# Substitutions in a minibinder against the aspartate carbamoyltransferase regulatory chain

The target was the aspartate carbamoyltransferase regulatory chain from Methanosarcinales.

Target sequence: MKEKRDLKIQAIENGTVIDHITAGQALNVLRILRISSAFRATVSFVMNAPGARGKKDVVKIEGKELSVEELNRIALISPKATINIIRDFEVVQKNKVVLPSYVEGVVRCMNSNCISNSSEPIKSKFSVLRTEEEGVSLHCLYCEHVISEEIAENLL

Starting binder sequence: GFTLIATVRGKGQVFDIYRDDDGSLHVLLTITPEDVPIRVEIFSEPNENTKRLIEEIKEYLKEQ

Predicted starting complex, target first:
Amino acid sequence: MKEKRDLKIQAIENGTVIDHITAGQALNVLRILRISSAFRATVSFVMNAPGARGKKDVVKIEGKELSVEELNRIALISPKATINIIRDFEVVQKNKVVLPSYVEGVVRCMNSNCISNSSEPIKSKFSVLRTEEEGVSLHCLYCEHVISEEIAENLL
Amino acid sequence: GFTLIATVRGKGQVFDIYRDDDGSLHVLLTITPEDVPIRVEIFSEPNENTKRLIEEIKEYLKEQ
């Protein structure tokens, strides 16, 4: 029936809506979810949608609540994002993502000479800073290399 | 309603791209058991933004 198809696209019965994603980041959120043949949730998203704070992306995930690790990674690429938990078509919880102050083993350092990029099993370590316009800057604790524009491309 | 513009598939994933009555793009991702070569099917002429989205999805699928 046409109405059920429309509901799958626009509304979810139980799951998560990630709102206020930085416009253009929806596919990077999808990368964080690590979609595979074992993934048993329906995902939909809206690209470059109008919002009160300007253009945004929205990701809707039926049948899944996000792990702390997924939320931390989303915060790094979309620090203004909000997480809405949906039950029986109702928002039952709404929270902004929490930006961690420090991450370990989450982002690859872009400096090829960094000790964390060696053959040794040394985890990357970054301090996390919020920049102007609510962006994110990662400062490597080993080599002081700074990542701001390429965070999604370097997620582990 | 929604108008189906294009489908991008590959690597066990199917992206159906719709346009709503306000012109916004909506994407439905479904998981399938088949892993087929990356391909695009066009059902309505995509505008420039839709063409960019199709290419972004193709790049995403190449990484999977």
């Amino acid at each position: 029936m046409k109405e059920k198809r429309d509901l799958k696209i626009q509304a979810i019965e139980n799951g998560t809506v990630i709102d206020h994603i930085t416009a253009g980041q929806a596919l990077n959120v999808l990368r964080i979810l690590r979609i595979s043949s074992a993934f048993r949730a329906t995902v939909s998203f809206v690209m470059n949608a109008p919002g009160a704070r300007g253009k945004k992306d929205v990701v809707k995930i039926e049948g899944k609540e996000l792990s702390v690790e997924e939320l931390n990674r989303i915060a790094l690429i979309s620090p203004k994002a909000t997480i809405n938990i949906i039950r029986d078509f109702e928002v039952v919880q709404k929270n902004k993502v929490v930006l961690p102050s420090y991450v370990e083993g989450v982002v690859r350092c872009m400096n090829s000479n960094c000790i964390s990029n060696s053959s040794e099993p040394i985890k990357s370590k970054f301090s996390v800073l919020r920049t102007e316009e609510e962006g994110v800057s990662l400062h490597c604790l080993y080599c002081e290399h700074v990542i701001s524009e390429e965070i999604a491309e370097n997620l582990l | 309603g929604f108008t189906l513009i294009a489908t991008v598939r590959g690597k066990g994933q199917v992206f159906d791209i719709y346009r709503d009555d306000d012109g916004s793009l909506h994407v439905l991702l479904t998981i399938t058991p088949e892993d087929v070569p990356i391909r695009v099917e066009i059902f309505s002429e995509p505008n420039e933004n839709t063409k960019r989205l199709i290419e972004e999805i193709k790049e995403y699928l190449k990484e999977q």

All structures and binding effects here are model predictions, and experiments might show otherwise.

(1) The first mutant combined F15Y and Y60K. In the starting binder, initially the current lead, F15 on strand 2 touched target L30 and F45, and helical Y60 touched target L30 and R31. Predicted binding worsened greatly. Y15 retained only the F45 contact, while K60 met target L27 and hydrogen-bonded to N28 but lay near R31. Repulsion between these positive charges and lost packing on L30 probably contributed, although neither substitution was tested alone.

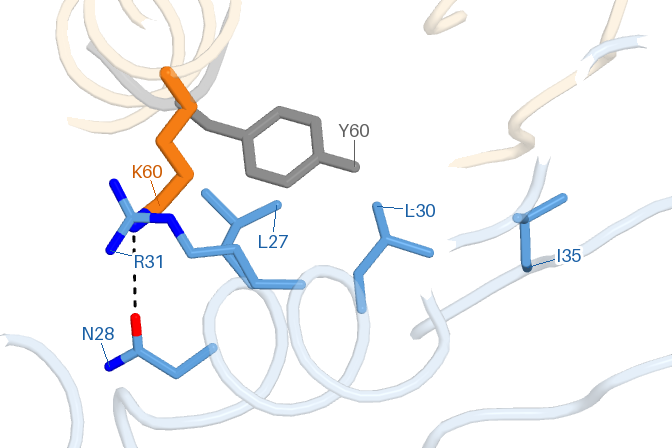
Y60K beside target L27, N28, L30, R31 and I35, with the old side chain gray, the new one orange and target residues blue. The close-ups each come from a single predicted structure, whose polar contacts are dashed; the text counts only contacts that most of the models share.

(2) Q64V replaced the binder's terminal glutamine, which grazed target I35. The mutant was predicted to be about as good a binder as the current lead. Valine made no lasting target contact, suggesting that the terminus contributed little in this design, and it was not kept.

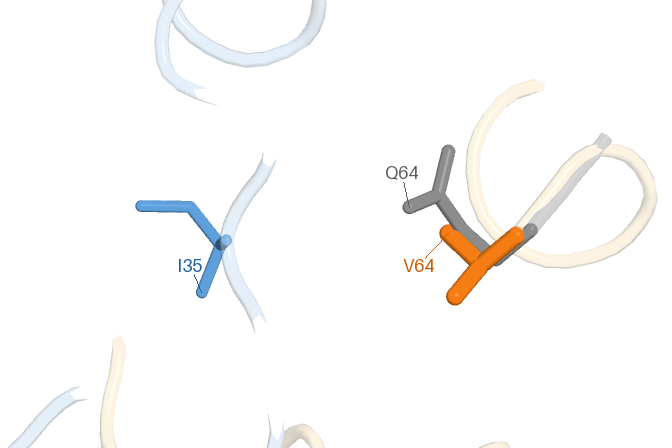
Q64V near target I35.

(3) F2H and I57F changed a loop residue resting against target I9 and a helix residue against target L27. Following these substitutions, the target was expected to be bound about as well as by the current lead, which remained in place. H2 lost I9, whereas the larger F57 reached target F45 as well as L27, and binder Y60 also met L27. The changes may have offset each other, or each may have mattered little.

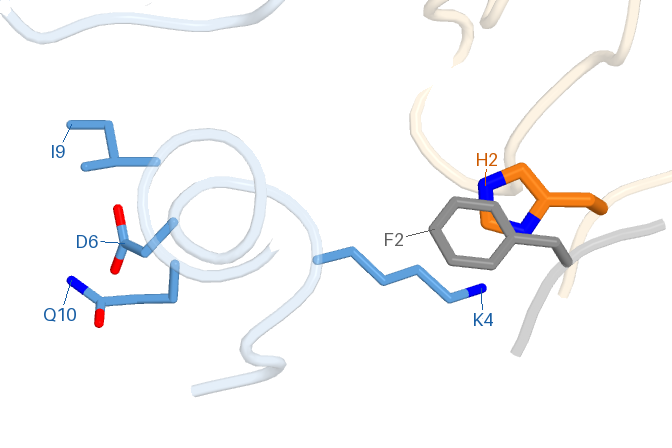
F2H with target K4, D6, I9 and Q10.

(4) Y18Q and E56I replaced a strand 2 tyrosine lying against target I9 and a helical glutamate that brushed target L27. As modelled, the pair was a large loss for binding. I56 settled against L27, but Q18 had no stable partner, and binder I31 lost target F39. Removing the aromatic ring from I9 was a plausible cause, though the two effects could not be separated.

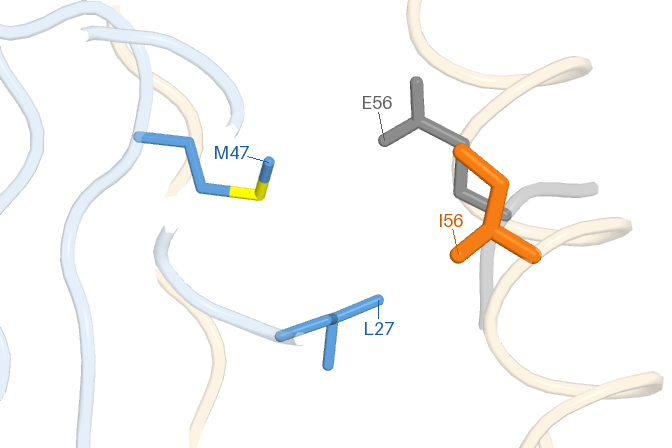
E56I with target L27 and M47.

(5) F15W and Y60F exchanged the binder rings that touched target L30 and F45, and L30 and R31, respectively. Computed affinity was retained, and the current lead stood. F60 preserved both contacts, and W15 added target L27 as binder I57 lost it. Large, uncharged rings apparently suited this mostly hydrophobic surface.

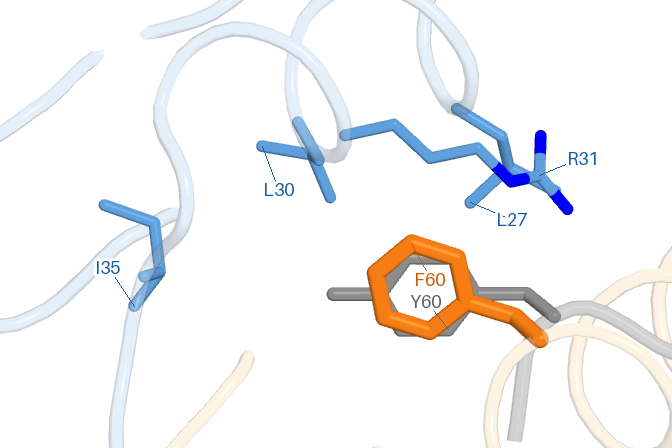
Y60F beside target L27, L30, R31 and I35.

(6) Q64I again replaced the glutamine at the edge of target I35. With this substitution, predicted binding stayed about level. Like valine, isoleucine found no steady contact, so its hydrophobic surface presumably went unused. It was not carried forward.

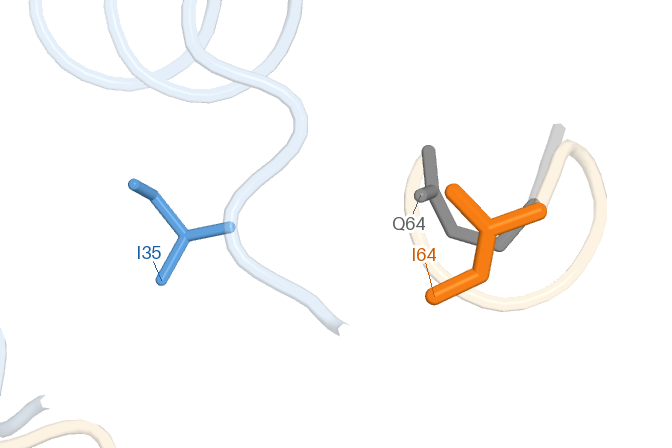
Q64I near target I35.

(7) F2L and I31A shrank two binder side chains: F2 had touched target I9, and I31 on strand 3 had touched target loop residues I35, S37 and F39. Predicted binding improved, and the mutant became the current lead. L2 kept I9, while A31 kept only S37. Binder Q13 gained target S36 and S37, and binder Y60 hydrogen-bonded to the I35 backbone, although binder F15 lost target L30. Alanine may have made room for the target loop to settle, but neither substitution could be credited alone.

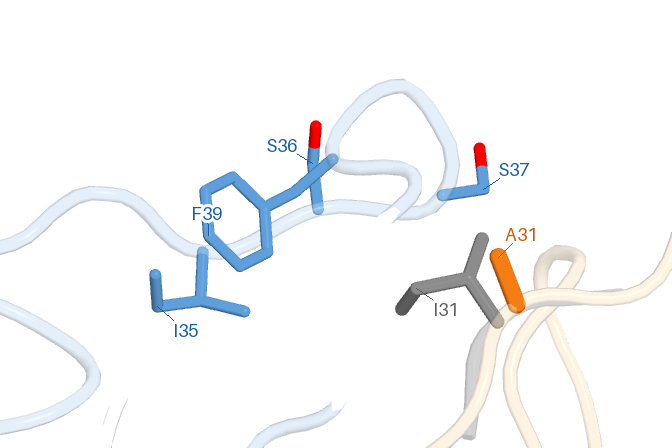
I31A with target I35, S36, S37 and F39.

(8) Q64L altered the terminal glutamine, which now lightly touched both target I35 and S36. This mutant was a worse predicted binder than the current lead. Leucine only skimmed I35, and binder Q13 lost target S37. Since valine and isoleucine had been tolerated earlier, a polar terminus may have mattered only with the new loop contacts, but such marginal interactions explained little.

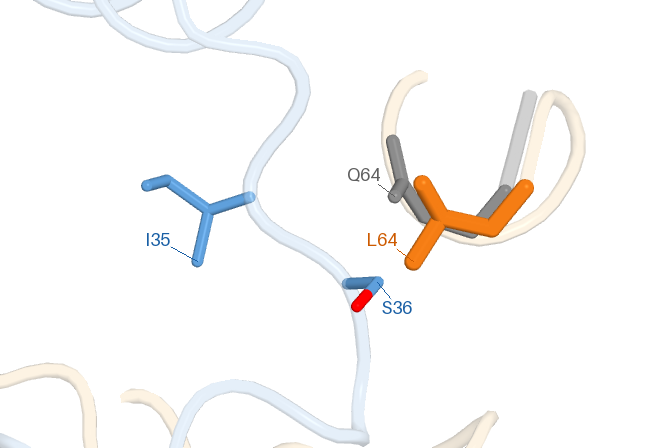
Q64L near target I35 and S36.

(9) L2N was combined with Q64L, replacing the leucine against target I9 and the glutamine bordering target I35 and S36. Following these changes, the target was expected to be bound less well than by the current lead. Neither new residue held a contact, and binder Q13 lost target S36 and S37, although binder F15 and L29 regained target L30. Q64L alone had been unfavorable, so any cost of L2N remained uncertain.

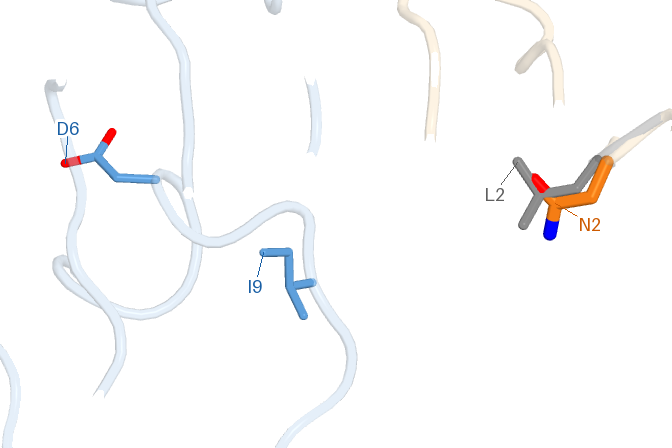
L2N with target D6 and I9.

(10) L29R replaced a strand 3 leucine that lay against target V43 and shared a backbone hydrogen bond with it. By prediction, this was a gain for binding, and the mutant became the current lead. Arginine preserved both interactions, contacted target I35 and F39, and hydrogen-bonded to the backbones of target S36, F39 and A41. Binder A31, Y60 and Q64 also gained packing against target R40, L27 and S36, respectively. Arginine's long stem probably fitted the hydrophobic residues while its guanidinium group engaged several loop carbonyls.

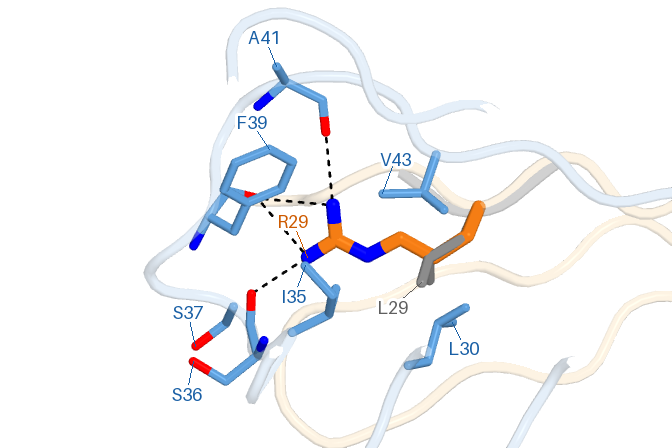
L29R among target L30, I35, S36, S37, F39, A41 and V43.

(11) Y60F removed the hydroxyl from a tyrosine that touched target L27, L30 and R31 and hydrogen-bonded to the I35 backbone. Modelled affinity was essentially unchanged, and the current lead kept its tyrosine. F60 maintained the packing without the hydrogen bond, suggesting that the ring supplied most of this position's contribution. Binder H26 also gained target I9.

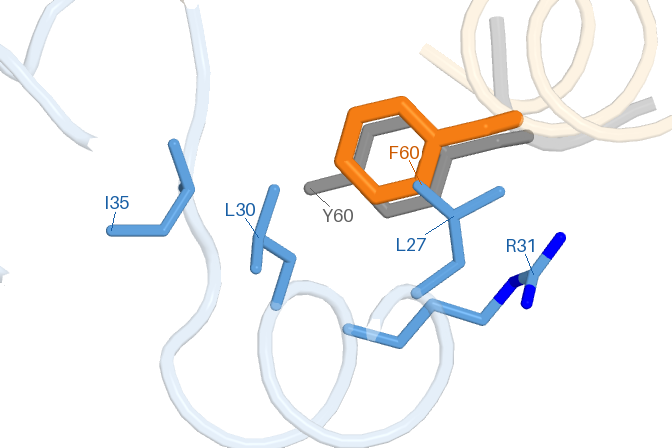
Y60F with target L27, L30, R31 and I35.

(12) S24A and R29Y changed a strand 3 serine that grazed target V46, M47 and N48, and the arginine bonded to the target loop. With both substitutions, predicted binding went down. A24 remained peripheral. Y29 kept its interactions with target I35, S36 and V43 but lost F39 and A41, while binder Y60 and Q64 lost packing against target L27 and S36, respectively. Tyrosine's single hydroxyl probably could not replace arginine's hydrogen-bond network, although S24A may have contributed.

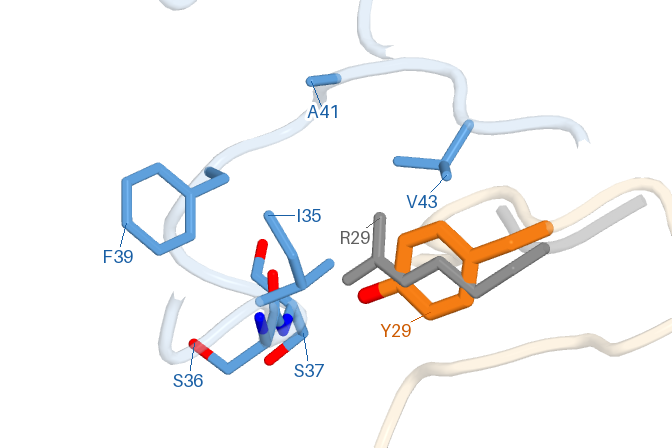
R29Y among target I35, S36, S37, F39, A41 and V43.

(13) H26F replaced the strand 3 histidine resting on target V46. Computed binding held, and the substitution was not adopted. F26 exchanged V46 for target L7, K8 and S44, and K8 also met binder L2 and hydrogen-bonded to binder S24. The new contacts apparently offered no net advantage.

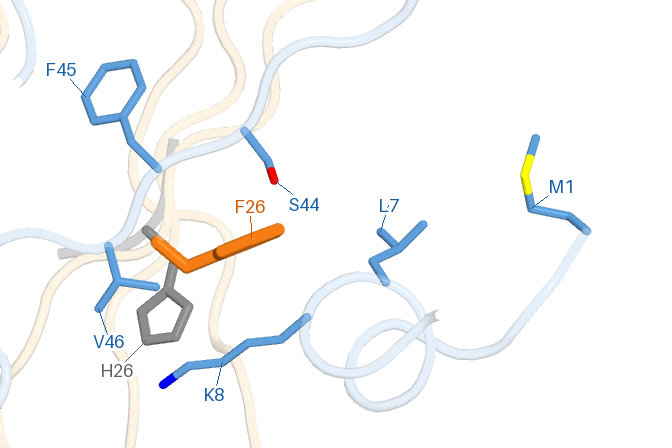
H26F with target M1, L7, K8, S44, F45 and V46.

(14) R29K replaced the arginine bonded to the backbones of target S36, F39 and A41 with another positive residue. The mutant was predicted to be a poorer binder than the current lead. Lysine retained the S36 and F39 bonds but lost the A41 bond and the packing against F39. Charge alone therefore seemed insufficient, and arginine's reach and branched, multiple-donor tip probably mattered.

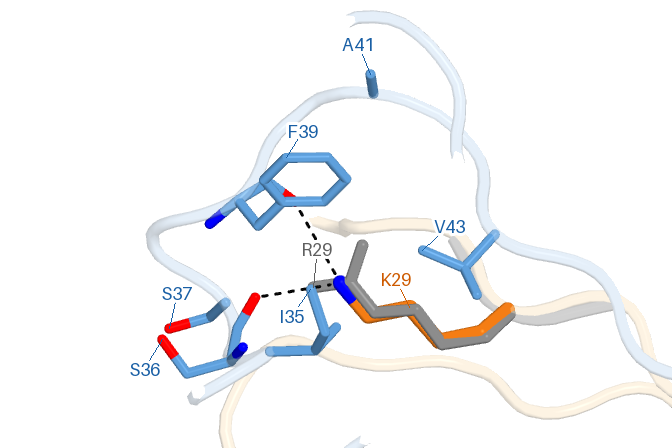
R29K among target I35, S36, S37, F39, A41 and V43.

(15) D22S and Y60K replaced a loop aspartate that brushed target P50 and the tyrosine contacting target L27, L30, R31 and I35. Afterward, the target was expected to be bound more weakly than by the current lead. S22 had no stable contact, and K60 only grazed R31. Binder E63 lost its salt bridge to R31 and binder F15 lost target F45, though other residues gained contacts with target L27 and N48. As in the first mutant, replacing a ring with lysine near R31 was the likely liability, but it was again not isolated.

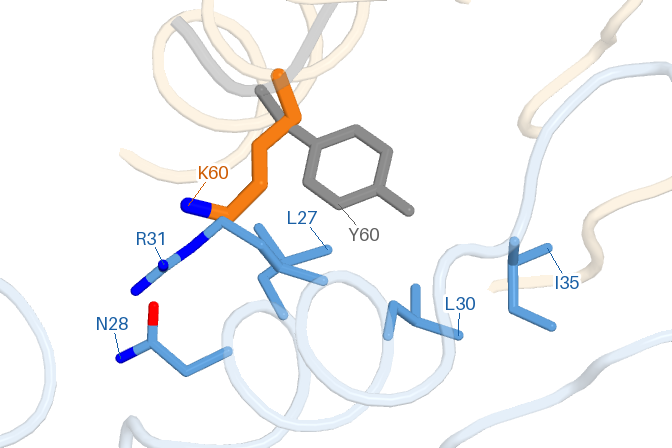
Y60K beside target L27, N28, L30, R31 and I35.

(16) L25I and L53V altered two binder leucines that met target M47, the first through a backbone hydrogen bond from strand 3 and the second through packing from the helix. In the model, the pair made little difference to binding, and it was not kept. Both interactions persisted, probably because backbone pairing tolerated the change of side chain and valine still reached the methionine.

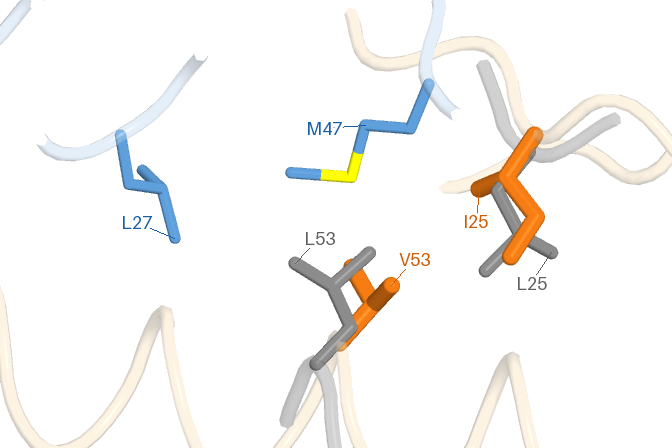
L25I and L53V with target L27 and M47.

The best design carried F2L, L29R and I31A and was predicted to bind far better than the starting binder, with a confidently modelled interface.

Final binder sequence: GLTLIATVRGKGQVFDIYRDDDGSLHVLRTATPEDVPIRVEIFSEPNENTKRLIEEIKEYLKEQ

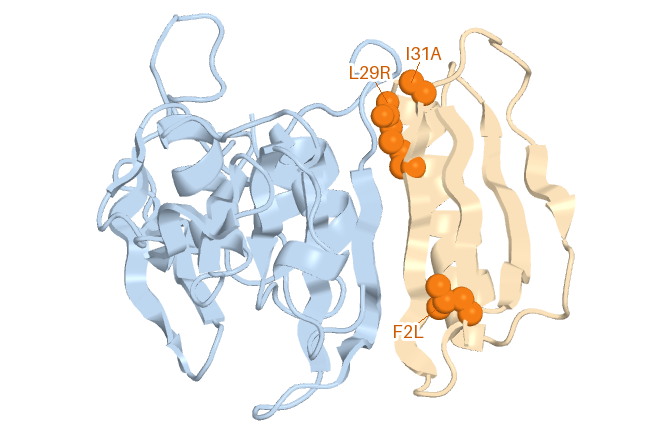
The final complex, with the target pale blue, the binder pale orange and the side chains changed by F2L, L29R and I31A as orange spheres.

Overall, the predictions favored a binder strand whose residues 25, 27 and 29 paired with the backbone of target M47, F45 and V43. Hydrophobic side chains surrounded this pairing, with binder F15 and V27 against target F45, L53 against target M47 and I57 against target L27. The clearest preference was for arginine at binder position 29, bonding to the target loop at S36, F39 and A41. Alanine at 31 was favored together with leucine at 2. Position 60 suited tyrosine or phenylalanine against target L27, L30 and R31, alongside the salt bridge from binder E63. The predictions argued against lysine at 29 and, once F2L and I31A were present, leucine at 64. On the weaker evidence of paired substitutions, they also discouraged lysine at 60, tyrosine at 29, and Y18Q together with E56I.